User: The target is 8-oxo-dGTP diphosphatase from the Parcubacteria group, and the binder is a 63-residue minibinder.

Target sequence: MIYNEQPNNFIPDIEVVGCLVECDGKILLLHRHEYKSEGGKWGIPAGKIDKEDTSKESALTREIFEETGLRIKEEDLNFHRTFFVEYPNKKYFYHYHKTTLRGEAEITIEKNEHQDFIWVTPQEALTMPLITHEDHCLKDYFRIK

Starting binder: QREPTARELAIMAEATPIRLRMAALKAQGKTQSRRYRRLAARYKSLAKELGDDDDDVFFLFLQ

Predicted structure:
């Protein structure tokens, strides 16, 4: 289950940050390695907030760099909303952000986690095999029915 | 792009069919089977060696 508003007594086990990286009307999707959970599916740059991180933005800057090689300033991260994600034995916050690149960027994939990347429109992204609930988040951000 | 080492490639090659077999057993409702538990234990060990987050591996179990 994914919620736009926090359910009663929703205590997360972890917090996740994610970022729509936009360039020229397209968003960056990363192709999960086949061995991982939801392997072979596509998602935005995202990861868990670690104990050493000092903020959501600091965690997200670190994750974007680790996964893509992009160096994005915290001030260029624009918060959208927190989604509340629930599985039978796991609850987490998914803090959804966006950034817009001013020009072409060189993407350097961490091959232990992802196998490739692609730039697609939001509409093209919704036709792809996305990780669970990423379609909900994309539709919410772009106001797509 | 950073390329995986030969060891990392070998671990990924072993882990992928284990994940797919676990997914098939889960679709059959067999997550309580001895086979599923052995596959899960092996998968966790391989993923941990690659530096994967234990929570990501745990999600495979709990979904």
């Amino acid at each position: 289950m994914i919620y736009n508003e926090q359910p009663n007594n929703f205590i997360p086990d972890i917090e996740v940050v994610g970022c729509l990286v936009e360039c020229d009307g397209k968003i960056l999707l990363l192709h999960r390695h086949e061995y991982k959970s939801e392997g072979g599916k596509w998602g935005i740059p995202a990861g868990k907030i670690d104990k050493e991180d000092t903020s959501k933005e600091s965690a997200l800057t670190r994750e974007i760099f680790e996964e893509t090689g992009l160096r994005i300033k915290e001030e260029d991260l624009n918060f959208h909303r927190t989604f509340f994600v629930e599985y039978p034995n796991k609850k987490y916050f998914y803090h959804y952000h966006k950034t817009t690149l001013r020009g072409e960027a060189e993407i350097t994939i961490e091959k232990n986690e992802h196998q490739d990347f692609i730039w697609v429109t939001p509409q093209e992204a919704l036709t792809m095999p996305l990780i669970t609930h990423e379609d909900h988040c994309l539709k919410d951000y772009f106001r797509i029915k | 792009q950073r390329e995986p080492t030969a060891r990392e490639l070998a671990i990924m090659a072993e882990a992928t069919p284990i994940r797919l077999r676990m997914a098939a057993l889960k679709a059959q409702g067999k997550t309580q089977s001895r086979r599923y538990r052995r596959l899960a234990a092996r998968y966790k060990s391989l993923a941990k060696e690659l530096g994967d987050d234990d929570d990501d591996v745990f999600f495979l179990f709990l979904q």

Where does the binder sit?

Advisor: It lies against the target loops around Tyr35 and Asn112 and reaches a strand at target Lys90. Binder helix 1 meets the loops through Glu8, Met12, Ala15, Thr16 and Arg19, while binder Tyr43, Leu50 and Asp52 also contact target Tyr35. All structures and binding outcomes here are predictions, with no affinity measurements behind them.

User: What do Met12Gln, Ala15Met and Met22Ile do in the binder's first helix?

Advisor: Predicted binding is improved, and this becomes the baseline, the design on which further substitutions are made. Gln12 still rests against target Tyr35 but trades methionine's packing on target His33 and Asn112 for a hydrogen bond to Asn112. Met15 offers that tyrosine more nonpolar surface than alanine, and position 22 stays off the interface. Binder Arg2, Pro4 and Glu8 lose their contacts. No one substitution can take the credit.

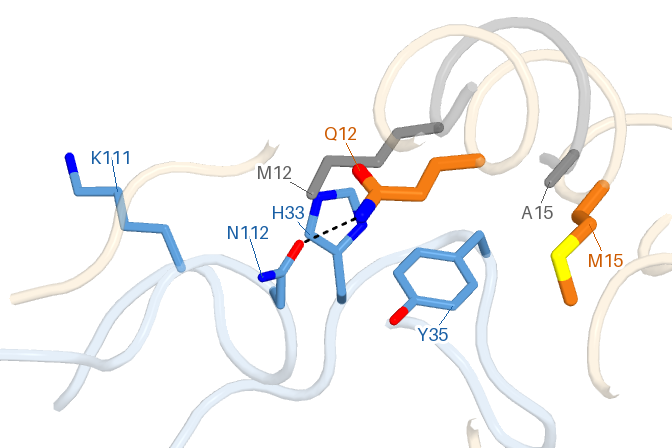
Met12Gln and Ala15Met near target His33, Tyr35, Lys111 and Asn112, with old side chains gray, new ones orange and target residues blue. These views use one predicted model apiece and draw its polar contacts as dashes; a bond that most other predictions lack is treated as absent in the text.

User: What about Gln12Trp, Thr16Arg and Arg19Met?

Advisor: Predicted binding is greatly reduced, so the baseline stays. In the baseline, Gln12 hydrogen-bonds to target Asn112, Thr16 to the backbone of target Tyr35, and Arg19 to the backbone of target Glu34 and Lys36. The variant cannot be placed reliably, so crowding and lost hydrogen bonds are only plausible explanations.

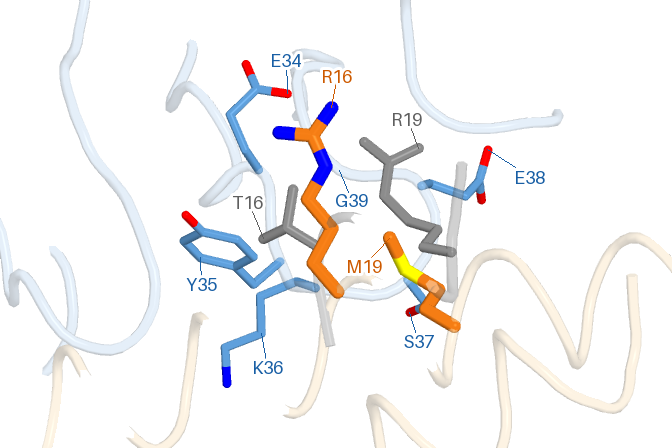
Arg19Met and Thr16Arg beside the target loop from Glu34 to Gly39.

User: And Asp54Pro, in helix 3?

Advisor: It is predicted to boost binding and joins the baseline. Neither residue keeps a contact with the target, but proline restricts the backbone and may steady the start of the helix. Elsewhere, Gln12 gains a hydrogen bond and packing with target His33, and Thr16 settles against target Tyr35, while Tyr43 loses a hydrogen bond to the backbone of target Ser37.

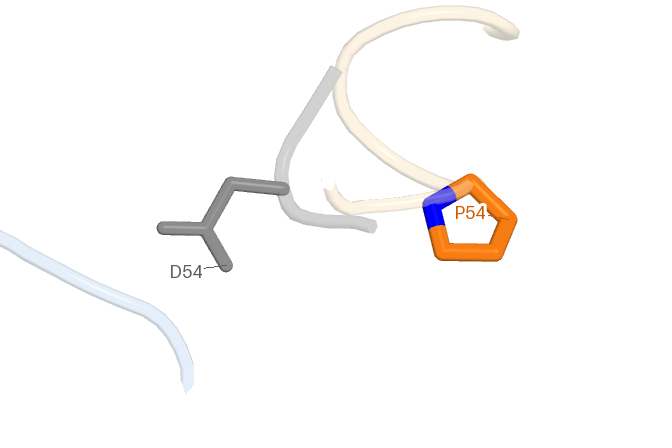
Asp54Pro, with the old binder laid onto the new pose.

User: How do Thr16Tyr, Tyr43Asn and Phe58Gln fare?

Advisor: They are predicted to diminish binding sharply and are dropped. Thr16 lies against target Glu34 and Tyr35, Tyr43 reaches from helix 2 to that tyrosine's backbone, and Phe58 in helix 3 covers target Lys90. Asparagine may be too short to keep the hydrogen bond, but the new arrangement is uncertain and any of the three could be responsible.

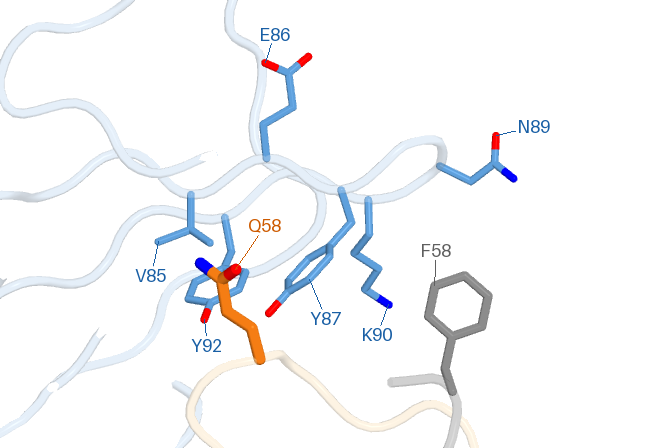
Phe58Gln on the earlier design's pose, near target Tyr87, Asn89, Lys90 and Tyr92.

User: What does Arg19Ile do alone?

Advisor: Predicted binding is greatly reduced, and Arg19 stays. Arginine forms a salt bridge with target Glu34, donates hydrogen bonds to the loop's backbone and touches target Gly39. No dependable pose emerges with isoleucine, probably because its short, nonpolar side chain cannot supply those polar contacts.

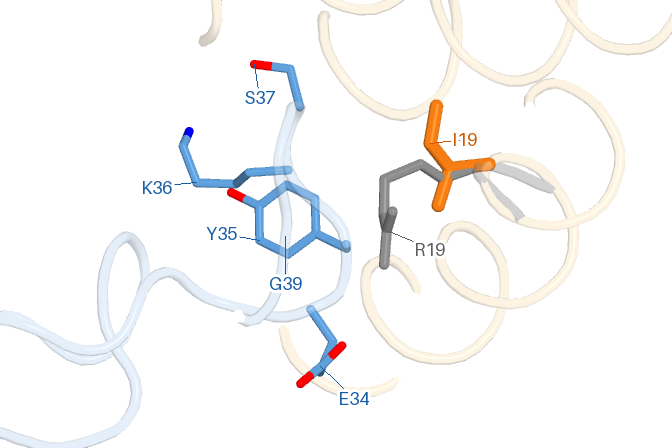
Arg19Ile on the earlier design's pose, near target Glu34, Lys36 and Gly39.

User: What about Gln12Tyr with Gln63Thr?

Advisor: The pair is predicted to diminish binding greatly and is set aside. Gln12 hydrogen-bonds to target His33 and Asn112, and Gln63, at the binder's tail, to target Tyr87. Either substitution could disrupt these bonds, and the variant's placement is too uncertain to say which.

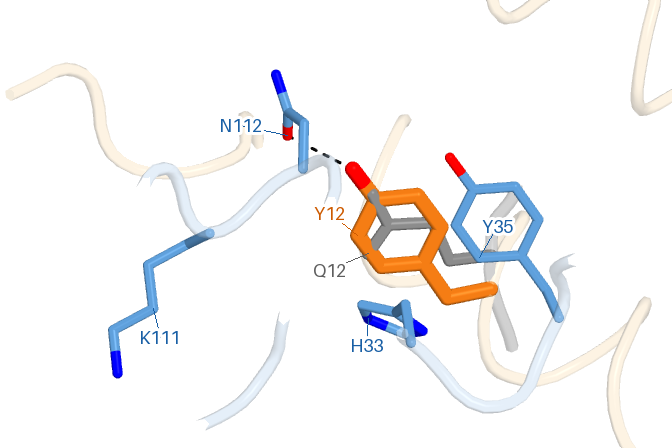
Gln12Tyr near target His33, Tyr35, Lys111 and Asn112.

User: And Arg19Glu, Asp55Leu and Leu60Val?

Advisor: Predicted binding is much reduced, with no trustworthy pose, so the baseline holds. Glu19 would bring a negative charge toward target Glu34. In helix 3, Leu55 cannot keep aspartate's salt bridges to target Lys48 and Lys90, while Leu60 only grazes target Ser37. The charge changes seem the likelier causes.

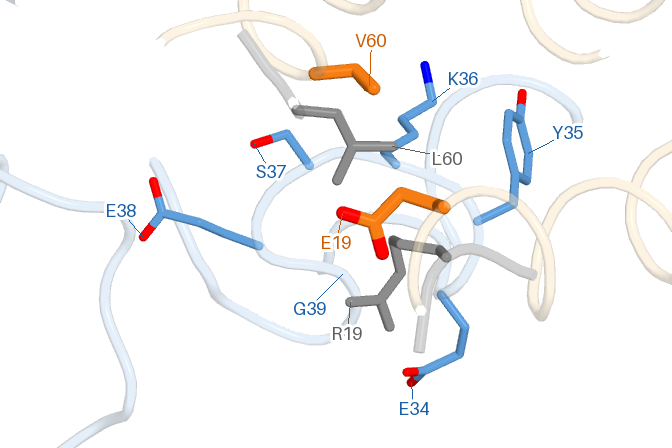
Arg19Glu and Leu60Val beside target residues Glu34 to Gly39.

User: How does the trial of Arg2Trp, Tyr43Gln and Phe59Glu go?

Advisor: Predicted binding is greatly reduced, and none is kept. Arg2 touches target Glu110, Tyr43 bonds to the backbone of target Tyr35, and Phe59 nestles among target Ile14, Tyr87, Lys90 and Tyr92. Burying a carboxylate in that largely nonpolar patch is probably costly, but the variant has no reliable pose and the effects cannot be separated.

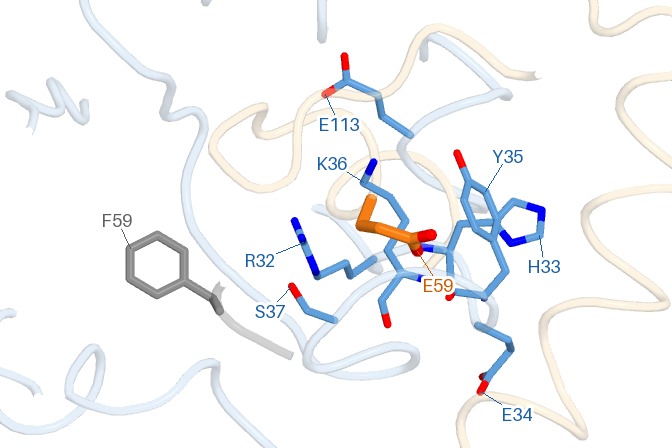
Phe59Glu on the earlier design's pose, with target Arg32 to Ser37 and Glu113.

User: What about Ser45Ala and Asp52Glu?

Advisor: Predicted binding is essentially unchanged, as is the baseline. Position 45 in helix 2 makes no lasting target contact. In the following loop, Glu52 preserves aspartate's hydrogen bond and packing with target Tyr35 and its salt bridge to target Lys36. That may explain the tolerance, although Glu52 nears the like-charged target Glu113, and binder Gln1 and Thr16 lose some packing.

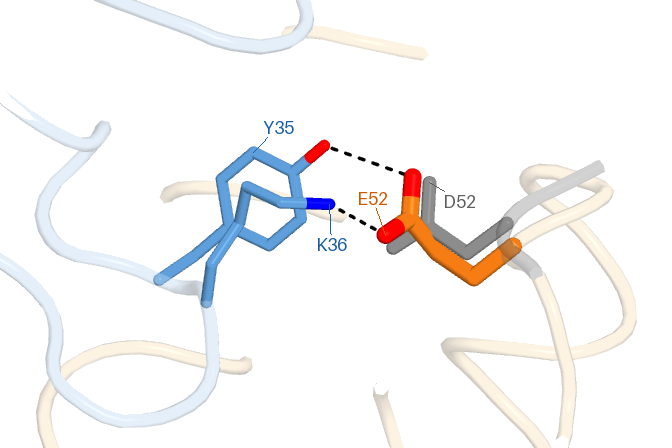
Asp52Glu beside target Tyr35 and Lys36.

User: What does Gln12Arg do?

Advisor: It is predicted to diminish binding severely and is discarded. Glutamine fits against target His33 and Tyr35 while hydrogen-bonding to His33 and Asn112. Arginine also donates hydrogen bonds, but may be too long or unsuitably charged for this spot. Its own contacts remain uncertain.

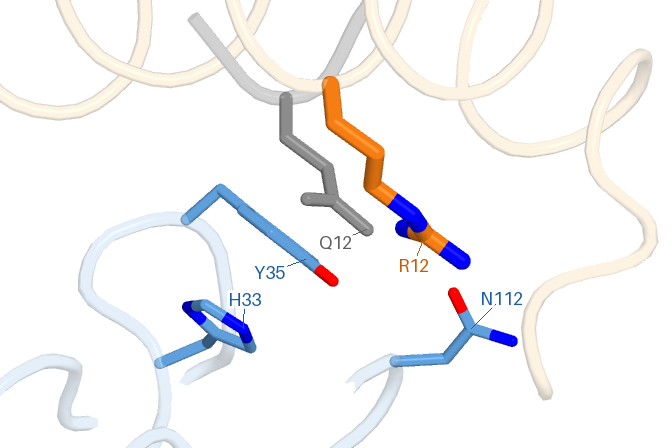
Gln12Arg among target His33, Tyr35 and Asn112.

User: And Gln12Tyr by itself?

Advisor: Predicted binding is greatly reduced, so Gln12 stays. Tyrosine leaves the binder without a reliable placement even when Gln63 is intact. Together with the arginine result, this suggests that the space among target His33, Tyr35 and Asn112 suits a modest side chain better than a bulky one.

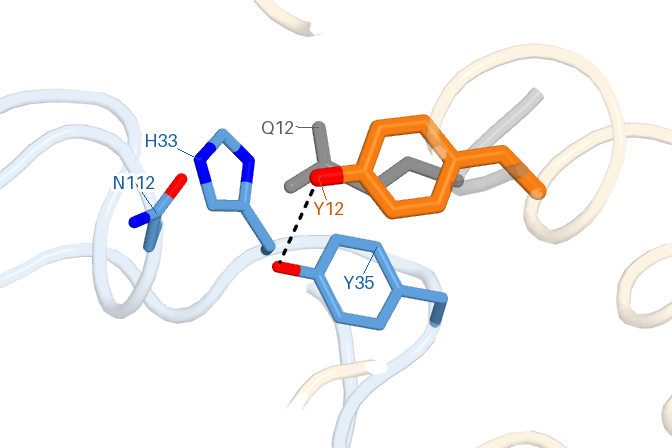
Gln12Tyr among target His33, Tyr35 and Asn112.

User: What about Asp53Thr, in the loop before helix 3?

Advisor: Predicted binding is reduced, and Asp53 is retained. Its salt bridge to target Lys48 disappears, and neutral threonine offers nothing in its place, which likely explains the decline. Binder Gln1, Thr16 and Phe59 also lose packing against target Lys111, Tyr35 and Tyr87, respectively.

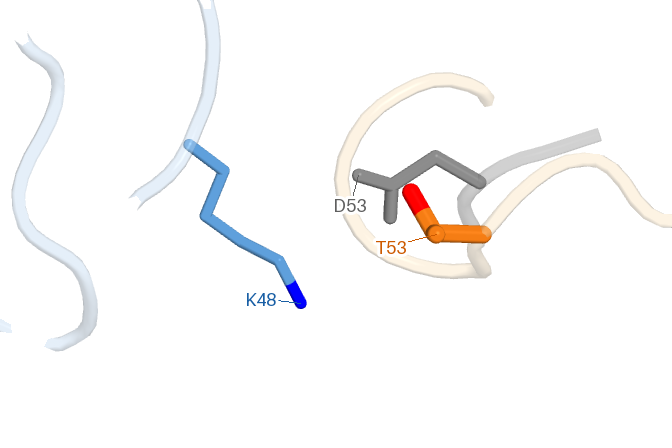
Asp53Thr beside target Lys48.

User: How do Arg2His and Glu8Asn fare?

Advisor: They leave predicted binding about unchanged and are not adopted. Position 2 exchanges packing against target Glu110 for a backbone-to-backbone hydrogen bond with target Lys111. Asn8 hydrogen-bonds to target Asn112, which glutamate only brushes. Lost packing at binder Gln1 and Asp55 may offset these gains.

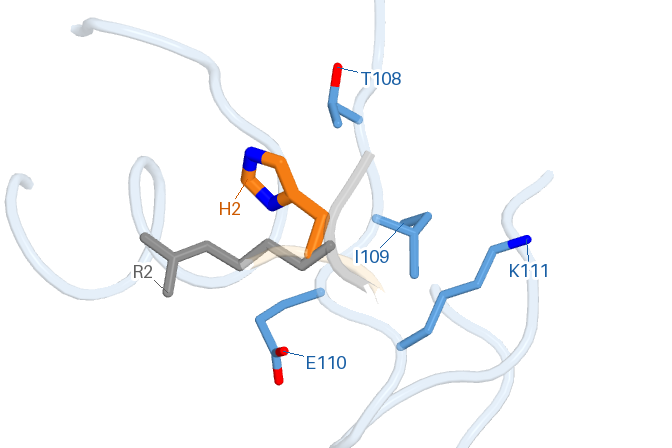
Arg2His near target Thr108, Ile109, Glu110 and Lys111.

User: And Met15Glu?

Advisor: It is predicted to diminish binding greatly, so Met15 remains. Methionine lies against target Tyr35, whereas the glutamate variant has no convincing pose. A charged group that favors water is probably a poor partner for the aromatic ring.

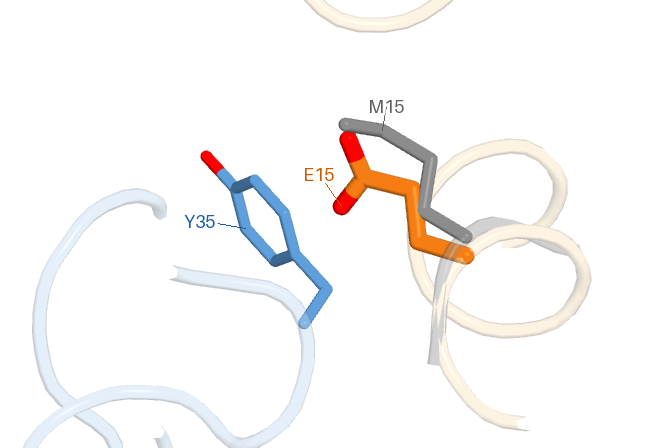
Met15Glu on the earlier design's pose, beside target Tyr35.

User: What about Glu8Asp and Ile11Lys in helix 1?

Advisor: Predicted binding is improved, and both enter the baseline. Asp8 gives up a marginal touch on target Asn112, and position 11 has no stable contact before or after, so their own contacts do not explain the gain. Elsewhere, Arg2 gains a backbone hydrogen bond to target Asn112 and Arg19 bonds to the backbone of target Gly39, while binder Gln1 and Gln63 lose packing.

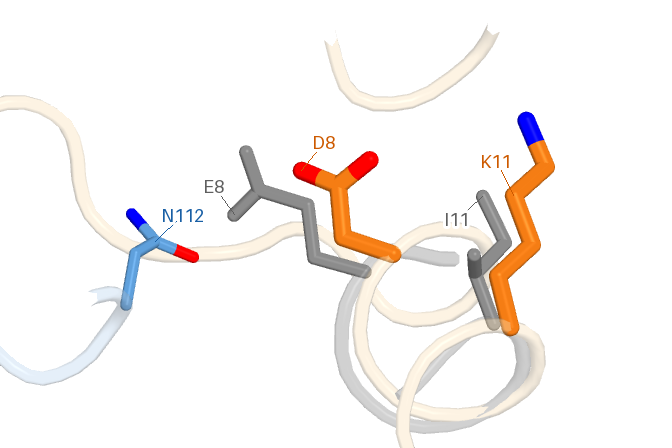
Glu8Asp and Ile11Lys with target Asn112.

User: What does Met15Arg do?

Advisor: Predicted binding is sharply reduced, and the baseline keeps Met15. The variant cannot be positioned with confidence. Since both charges fare poorly here, methionine's nonpolar contact with target Tyr35 seems to be what matters.

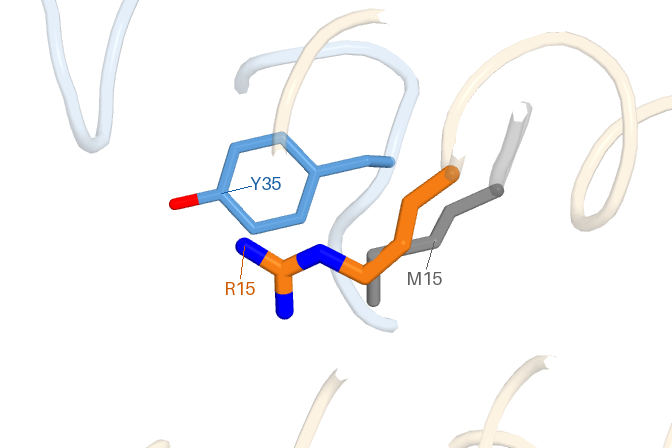
Met15Arg beside target Tyr35.

User: How about Arg34Ala, Ser45Ala and Leu62Val?

Advisor: Together they are predicted to boost binding, and all are carried forward. Binder positions 34 and 45 lie off the interface in helix 2, and Val62 in the tail touches target Tyr87 just as leucine does. Alanine may favor the helix, but the contacts offer no explanation.

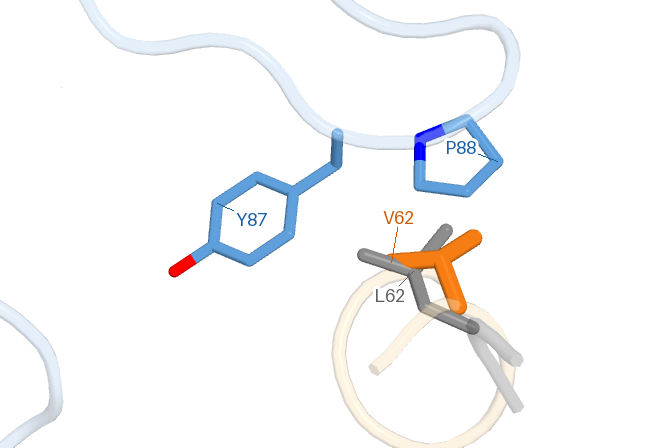
Leu62Val near target Tyr87 and Pro88.

User: And Ala23Asp in helix 1?

Advisor: Predicted binding is improved, making this the baseline. Neither residue engages the target steadily. Arg19 gains packing against target Tyr35, while Asp56 loses a backbone hydrogen bond with target Ser37. Aspartate might help orient Arg19, one helical turn away, though that is only an inference.

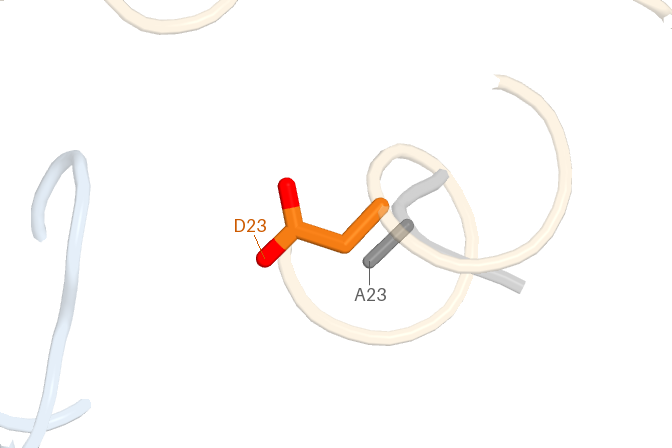
Ala23Asp, with no target residue close enough to be drawn.

User: Which design is best overall?

Advisor: This last baseline, whose predicted binding is greatly improved over the start, with a confidently modelled interface. It carries Glu8Asp, Ile11Lys, Met12Gln, Ala15Met, Met22Ile, Ala23Asp, Arg34Ala, Ser45Ala, Asp54Pro and Leu62Val.

Final binder: QREPTARDLAKQAEMTPIRLRIDALKAQGKTQSARYRRLAARYKALAKELGDDPDDVFFLFVQ

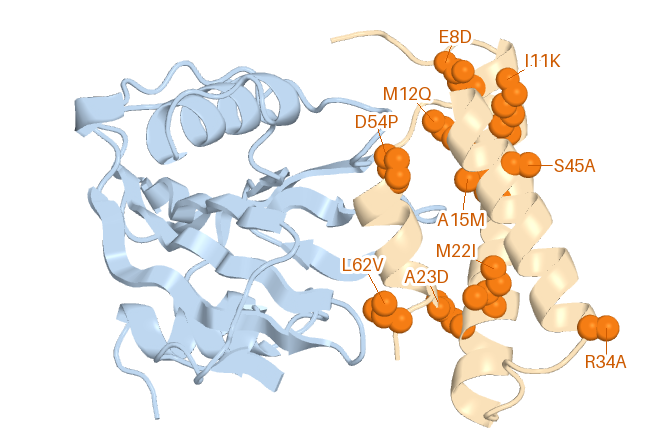
The final complex, with the target pale blue, the binder pale orange and side chains that differ from the start as orange spheres.

User: What does this target want from a binder?

Advisor: The predictions favor a close grip on the target's Tyr35 loop. Single substitutions give the clearest support to three binder positions: a modest, neutral glutamine at 12 bonding to target His33 and Asn112, a nonpolar methionine at 15 against target Tyr35, and an arginine at 19 engaging target Glu34 and the loop's backbone. Binder Thr16, Tyr43, Leu50 and either acidic residue at 52 complete that grip.

They also favor acidic residues facing the target's basic ones: binder Asp53 with target Lys48, Asp55 with target Lys48 and Lys90, and Asp56 with target Arg32 and Lys36. The binder's aromatic Phe58 and Phe59 cover the patch around target Lys90. Of these five, only Asp53 is varied alone. Substitutions away from the interface can help too, perhaps by steadying the binder.

The predictions argue against bulky side chains at 12, either charge at 15, replacing the arginine at 19 and removing the negative charge at 53.